# Mutational analysis of a minibinder against ZapA

The target was the cell division protein ZapA from Bacillales: MKSSLCSVAGNGGAVVSEEKNRLTVSIYGKNYTIVGDESPEYMRTLAGYVDEVMHRVGQGNTRLDTSKLAILTALNIANDYFRLRQKYEELENKLKNGKNRS

The starting design was an 83-residue minibinder: SSSSSSLDEIDRMFFTAITILITIAIDDFNDNGGEDDEEEKRELIRMIRKMIEAVKKSDSISPENKREAVKTLEELLEELESS

Modelled complex:
Amino acid sequence: MKSSLCSVAGNGGAVVSEEKNRLTVSIYGKNYTIVGDESPEYMRTLAGYVDEVMHRVGQGNTRLDTSKLAILTALNIANDYFRLRQKYEELENKLKNGKNRS
Amino acid sequence: SSSSSSLDEIDRMFFTAITILITIAIDDFNDNGGEDDEEEKRELIRMIRKMIEAVKKSDSISPENKREAVKTLEELLEELESS
Repeated sequence: MKSSLCSVAGNGGAVVSEEKNRLTVSIYGKNYTIVGDESPEYMRTLAGYVDEVMHRVGQGNTRLDTSKLAILTALNIANDYFRLRQKYEELENKLKNGKNRS
Repeated sequence: SSSSSSLDEIDRMFFTAITILITIAIDDFNDNGGEDDEEEKRELIRMIRKMIEAVKKSDSISPENKREAVKTLEELLEELESS
């Protein structure tokens, strides 16, 4: 089974993979080619999510260059992910132990 | 029957999104002559390393997805360090 994680290329690059999906997306005003085993719909949805969060974070930080904006966006997404993982583990513990009140 | 894990999909979504964002940051850093911006480069390296450590410490991520995410992040980190 091939890697499930995407690789991102800025421009050009020779196509070397055999049967991978390729999708060119626009993220924060620049085009990227995403190559991976995931469906085009999945990759497009994820790129749209990344773009949406970058624009939201950028509205509050209009003087950040794109490099710093991307990092700040990654921190925001990581924070949301961490909170989601914590909530999921708490819920899983409740279901596993019944409706334990302690 | 073992239904597909929603948590596994969320983990993959997260790591793919983070990989995309870190690649964007590195691409922009390199495009703007960032090879000579030592301070920004060190901050970027520091943040990527913190994400790698967070992934390694997670007990909820499948071993295969964890291994793949760490490998991808480490490859990006090595490219940044050698640039």

All structures and binding effects described here came from computation, not measurement.

The site was a largely helical, hydrophobic surface with polar residues at either end. Binder helix 1 ran along it, placing Phe14, Ile18 and Leu21 against target residues from Ala70 to Tyr81, and helix 2 lay alongside. At one end, binder Asp27 and Asp31 formed salt bridges with target Lys30. At the other, a binder loop carrying Ser60 met target Arg85 and Glu89.

## The central surface and helix 2

The first design combined p.Ile18Lys, p.Leu21Phe and p.Ser60Asn, which seemed to diminish predicted affinity greatly. Binder Ile18 had rested on target Ala74 and Ile77, and binder Leu21 had sat among target Val50, Met54, Ala70, Thr73 and Ala74. Binder Ser60 had hydrogen-bonded to target Arg85 and Glu89. The variant could not be placed reliably, so its contacts were unknown. A charge and a bulky ring may both have suited this hydrophobic surface poorly, but no mutation was isolated. The starting design remained the current lead.

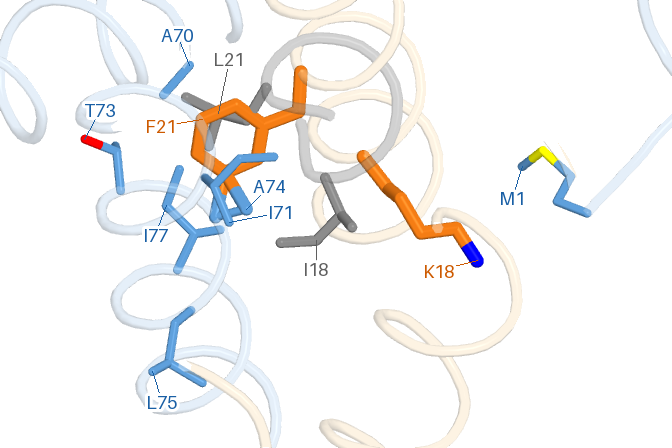
The p.Leu21Phe and p.Ile18Lys mutations, with old side chains in gray, new ones in orange, and target residues including Ala70, Thr73, Ala74 and Ile77 in blue. Dashes in these pictures mark polar contacts in a single prediction; the description keeps to bonds found in a majority of the models.

On helix 2, p.Ala54Lys appeared to improve modelled binding. The alanine had made no consistent contact, whereas the lysine reached target Leu75 and Phe82, and binder Asp28 and Phe29 gained hydrogen bonds to target Ser67. Lysine's long hydrocarbon stem probably covered hydrophobic surface beyond the reach of a methyl group. This design became the current lead.

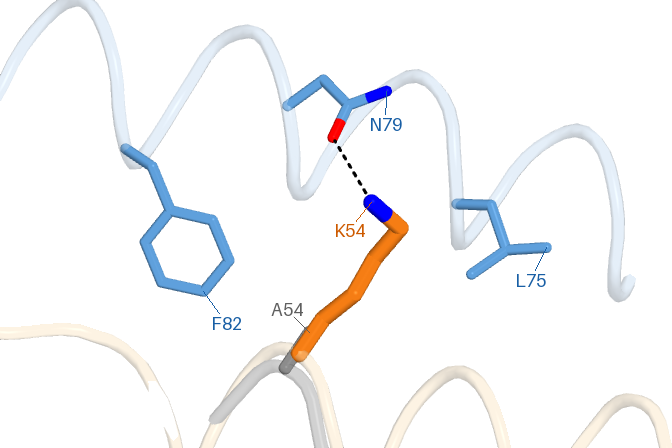
The p.Ala54Lys mutation with target Leu75, Asn79 and Phe82, the previous binder superposed on the new pose.

When p.Met51Tyr was tried, binding dropped according to the model. Binder Met51, on helix 2, had touched target Ala74, Leu75 and Ala78. Tyrosine gave up the Ala74 contact, and binder Phe14 lost target Ala78, suggesting that a flexible chain fitted against these small residues better than a rigid ring. Methionine was retained.

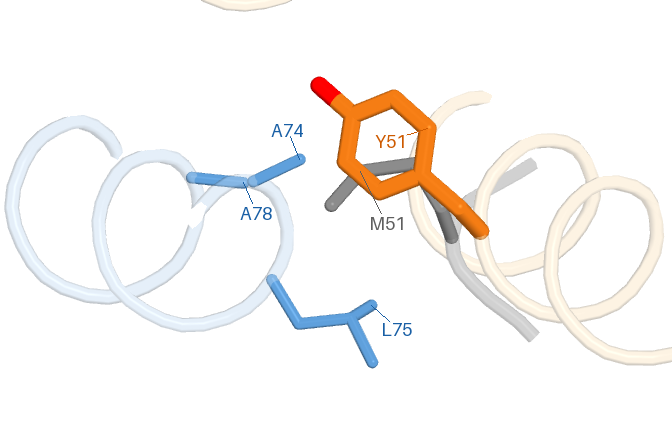
The p.Met51Tyr mutation with target Ala74, Leu75 and Ala78.

Binding was next examined for p.Glu40His with p.Lys54Met, and the prediction was approximate parity with the current lead. The histidine removed a negative charge near target Asp65, hydrogen-bonded to target Ser67 and leaned on target Lys68. The methionine kept target Phe82 but not Leu75, and the recently gained bonds from binder Asp28 and Phe29 disappeared. Gains and losses may have cancelled, and neither mutation was kept.

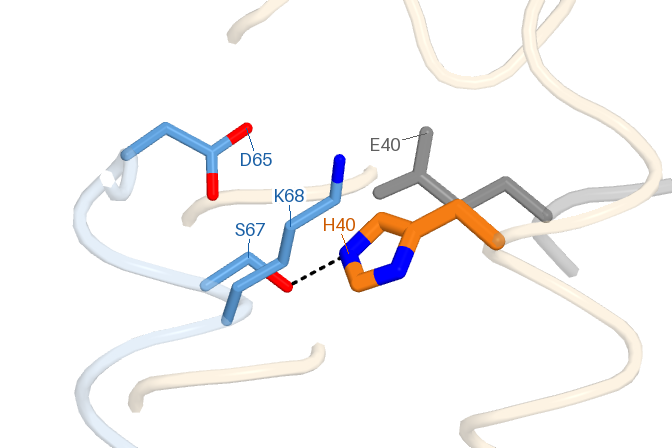
The p.Glu40His mutation with target Asp65, Ser67 and Lys68, the previous binder superposed on the new pose.

Under p.Ser2Asn, p.Ser3Ala and p.Leu44Phe, interaction with the target was predicted to be favoured. Binder positions 2 and 3 had no lasting contact before or after. On helix 2, Leu44 had touched target Ser67 and Ile71, while Phe44 touched only Ile71. Elsewhere, binder Phe14 reached target Phe82 and binder Glu40 bonded to the backbone of target Lys68, although some helix 1 contacts were lost. The larger ring may have reseated the helices, but its effect was not isolated. All three mutations entered the current lead.

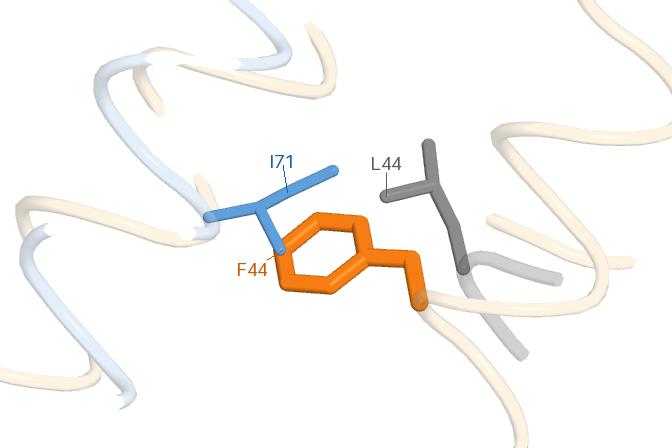
The p.Leu44Phe mutation with target Ile71, the previous binder superposed on the new pose.

## Helix 1 and the loop facing target Arg85

Together, p.Ala17Lys and p.Leu21Met seemed to diminish computed affinity sharply. Binder Ala17 had only grazed target Leu46 and Val50, whereas lysine pressed against both and against target Tyr49 and Ile77. Binder Met21 kept the leucine's partners and added target Ile77. The binder shifted, and its Asp27 lost the salt bridge to target Lys30. Crowding a charged residue into hydrophobic surroundings was a plausible cause, though the methionine may have contributed. The design was discarded.

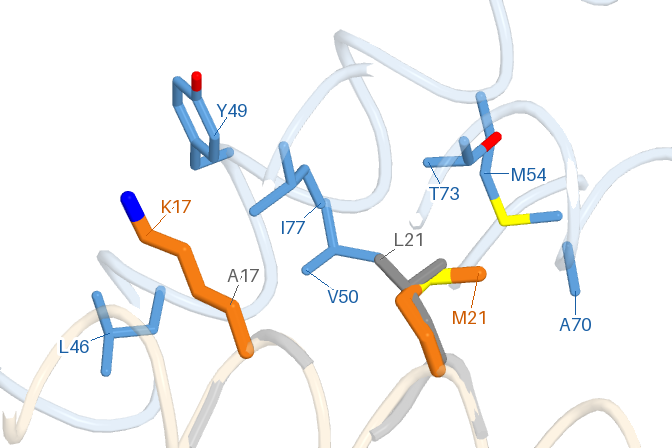
The p.Leu21Met and p.Ala17Lys mutations with target residues including Leu46, Tyr49, Val50, Met54 and Ile77.

In the loop, p.Ser60Lys with p.Ile61Met appeared to impair predicted binding severely. The side chain of binder Ser60 had hydrogen-bonded to target Arg85 and Glu89. Lysine lay against Glu89 but preserved only the backbone bond to Arg85. Binder Met61 merely brushed that arginine, on which the isoleucine had rested. The loop had probably lost its close polar fit, and the current lead was unchanged.

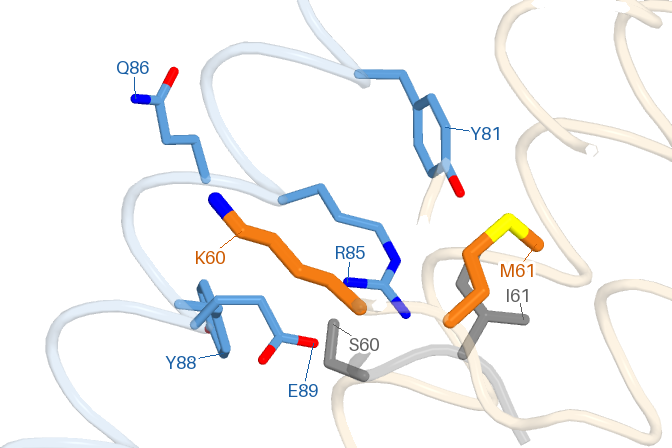
The p.Ser60Lys and p.Ile61Met mutations with target residues including Tyr81, Arg85 and Glu89.

A design with p.Phe14Ile, p.Phe29Gln and p.Lys54Tyr was tried, and modelled binding fell. Binder Phe14 had spanned target Ile77, Ala78, Tyr81 and Phe82, of which isoleucine reached only Ile77 and Tyr81. Binder Gln29 loosened the contact with target Ser67, and the salt bridges to target Lys30 disappeared. Binder Tyr54 kept target Phe82 and added a contact with Arg85 and a hydrogen bond to Glu89, apparently without offsetting the losses. None of the mutations was carried forward.

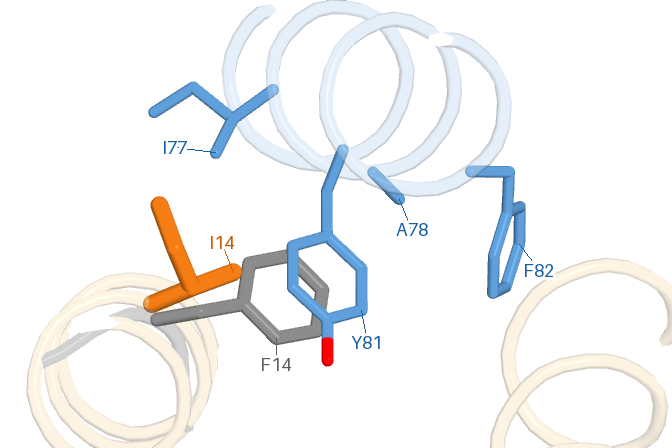
The p.Phe14Ile mutation with target Ile77, Ala78, Tyr81 and Phe82.

For p.Leu7Ser, p.Val55Thr and p.Ser60Leu, the computed result was a large loss of binding relative to the current lead. Binder position 7 exchanged packing against target Arg85 and Tyr88 for a hydrogen bond to Arg85. Binder Thr55 scarcely reached target Phe82, which the valine had contacted. Binder Leu60 lay against target Arg85, Gln86 and Glu89 but could not make serine's side-chain hydrogen bonds. Both hydrophobic and polar losses may have mattered, and the design was set aside.

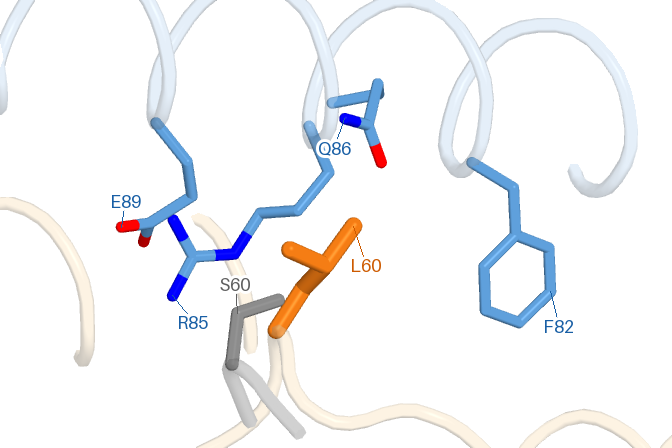
The p.Ser60Leu mutation with target Phe82, Arg85, Gln86 and Glu89, the previous binder superposed on the new pose.

With p.Phe14Leu and p.Phe44Tyr, the interaction was predicted to be strongly disfavoured. Like isoleucine, leucine at binder position 14 kept target Ile77 and Tyr81 but lost Ala78 and Phe82. Binder Tyr44 contacted target Lys68 instead of Ile71, perhaps because its hydroxyl preferred polar surroundings. Either change could have weakened hydrophobic packing, and both phenylalanines were retained.

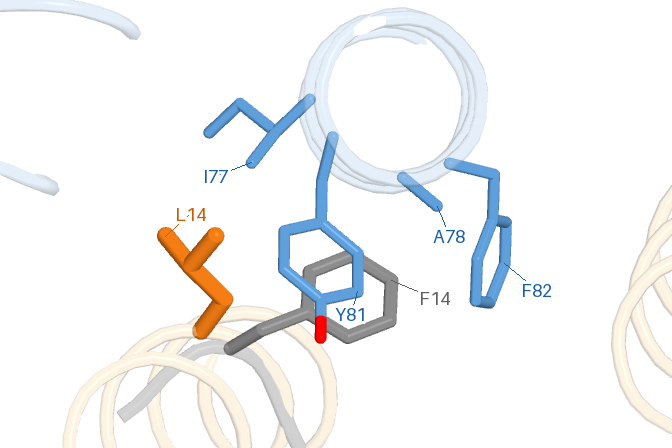
The p.Phe14Leu mutation with target Ile77, Ala78, Tyr81 and Phe82.

On its own, p.Leu21Gln seemed to diminish predicted affinity. The glutamine kept target Met54, Thr73 and Ala74, added Ile77 and hydrogen-bonded to the Ala70 backbone, but lost Val50. The new bond probably did not repay the cost of removing an amide from water and burying it in a mostly hydrophobic pocket. Leucine stayed in the current lead.

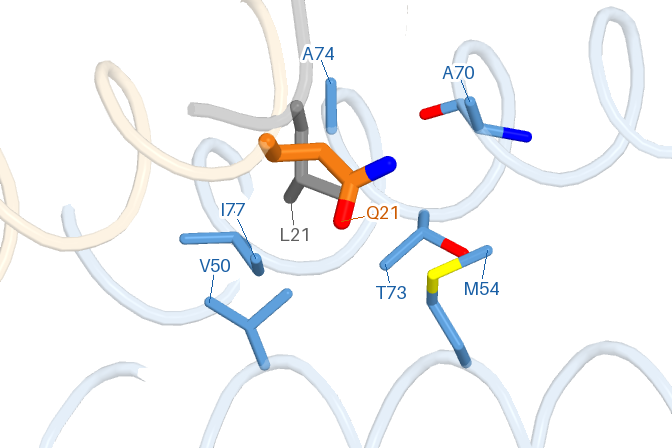
The p.Leu21Gln mutation with target Val50, Met54, Ala70, Thr73, Ala74 and Ile77.

The combination of p.Leu7Tyr, p.Glu9Val and p.Ser58Asp appeared to impair computed binding. Binder Tyr7 kept target Arg85 and Tyr88, binder Val9 lost only a marginal contact with target Tyr42, and binder Asp58 turned a slight contact with target Arg85 into a salt bridge. These local changes did not explain the result. Elsewhere, however, binder Phe14 and Met51 both parted from target Phe82. The design was not kept.

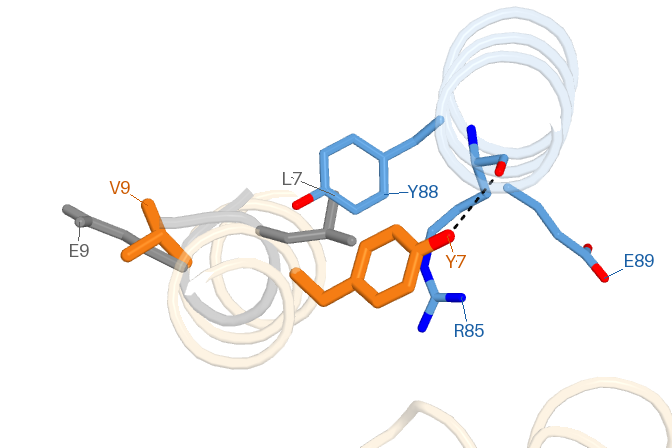
The p.Leu7Tyr and p.Glu9Val mutations with target Arg85, Tyr88 and Glu89.

When p.Leu7Val, p.Phe14His and p.Lys54Ala were tried, binding dropped steeply in the model. Binder Val7 kept target Tyr88 but lost Arg85, binder His14 touched only target Tyr81, and binder Ala54 no longer reached target Phe82. Each smaller side chain covered less of the target helix, consistent with the earlier results at binder positions 14 and 54. The current lead stood.

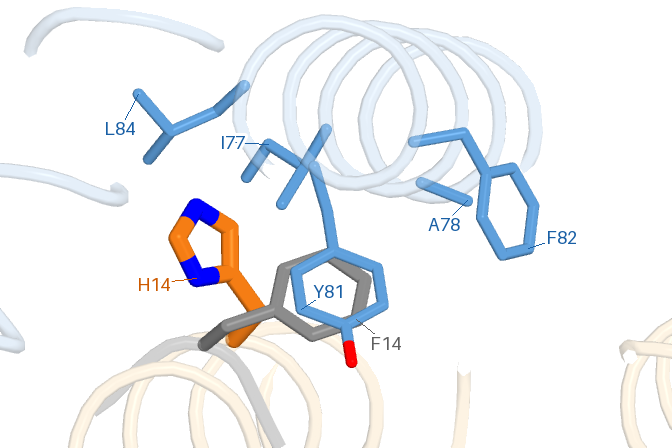
The p.Phe14His mutation with target Ile77, Ala78, Tyr81, Phe82 and Leu84.

## The polar ends of the site

Binding was examined for p.Ala25Val, p.Glu40Ala and p.Ser60Glu, and was predicted to be roughly level with the current lead. Binder Val25 only skimmed target Ser67, where alanine had rested. Binder Ala40 gave up hydrogen bonds to target Ser67 and Lys68 but removed the like charge near Asp65. Binder Glu60 replaced serine's side-chain bonds with a salt bridge to target Arg85, while approaching the similarly charged target Glu89. The pose shifted, and these trades may have balanced. The mutations were not adopted.

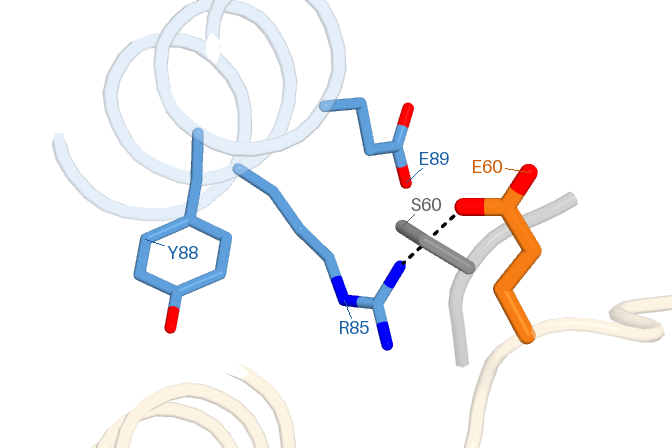
The p.Ser60Glu mutation with target Arg85, Tyr88 and Glu89.

Under p.Ile22Ala, p.Phe44Leu and p.Ser60Gly, the modelled interaction was heavily disfavoured. Binder position 22, previously without a stable contact, just reached target Ile71, and binder Leu44 again touched target Ser67 and Ile71. Binder Gly60 kept only its backbone bond to target Arg85. Loss of the serine hydroxyl, a more flexible loop and the smaller hydrophobic side chains could each have contributed. The design was rejected.

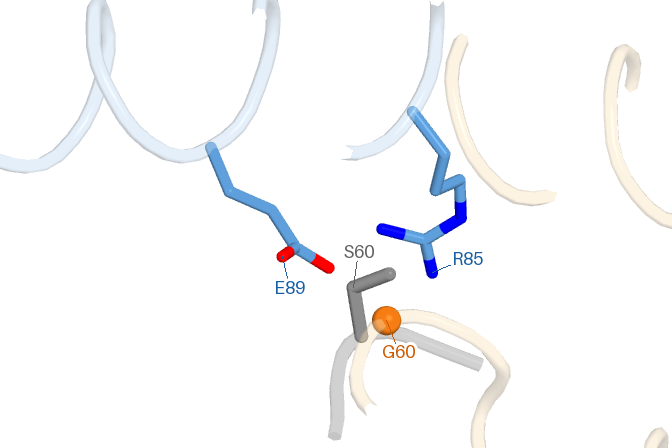
The p.Ser60Gly mutation with target Arg85 and Glu89, the previous binder superposed on the new pose.

The pair p.Asp28Asn and p.Ser58Thr seemed to enhance predicted affinity. On helix 1, binder Asp28 had hydrogen-bonded to target Ser67 but sat near the negative charge of target Asp65. The neutral asparagine stayed against target Thr66 and Ser67 and bonded instead to Lys30 and Tyr32. In the loop, binder Thr58 settled against target Arg85, which serine had only grazed. Reduced repulsion and closer packing were both plausible contributors, and both mutations were kept.

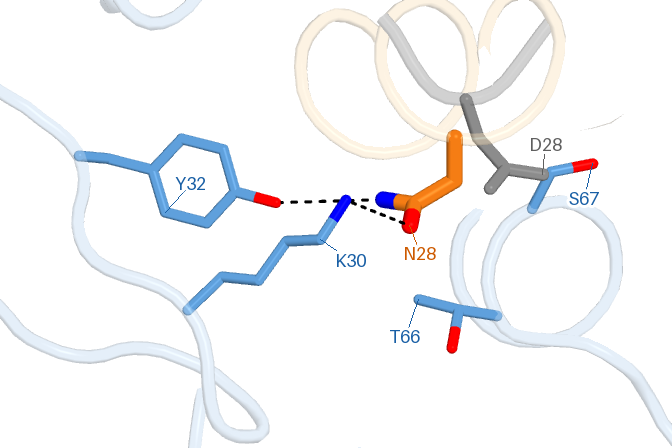
The p.Asp28Asn mutation with target Lys30, Tyr32, Thr66 and Ser67.

## The whole interface

The best design overall carried p.Ser2Asn, p.Ser3Ala, p.Asp28Asn, p.Leu44Phe, p.Ala54Lys and p.Ser58Thr. It was predicted to bind far better than the starting design, with a confidently modelled interface.

Its sequence was: SNASSSLDEIDRMFFTAITILITIAIDNFNDNGGEDDEEEKREFIRMIRKMIEKVKKTDSISPENKREAVKTLEELLEELESS

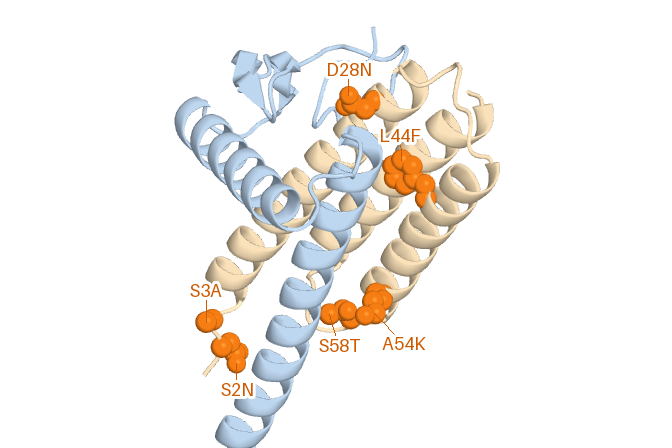
The final complex, with the target in pale blue, the binder in pale orange, and side chains that differ from the start as orange spheres.

The predictions favoured a closely fitted hydrophobic centre. On the binder, this meant leucine at position 21 for the pocket around target Val50 and Met54, and methionine rather than tyrosine at 51. Position 54 benefited from a side chain long enough to reach target Phe82, with lysine preferred to alanine. Combined mutations also supported, less directly, phenylalanine at binder position 14 to span target Ile77 to Phe82, and at 44 to cover target Ile71.

At the polar ends, the predictions favoured a neutral hydrogen-bonding residue at binder position 28 together with threonine at 58, in a design that retained the salt bridges to target Lys30 and Arg85. Binder position 60 suited a side chain able to bond with target Arg85, either serine or, in one combination, glutamate. Binder position 40 appeared tolerant. The designs to avoid, by these predictions, placed lysine at binder position 17 or 18, made position 21 polar, or shrank the side chain at 14. Added contacts or a new salt bridge did not by themselves ensure better modelled binding.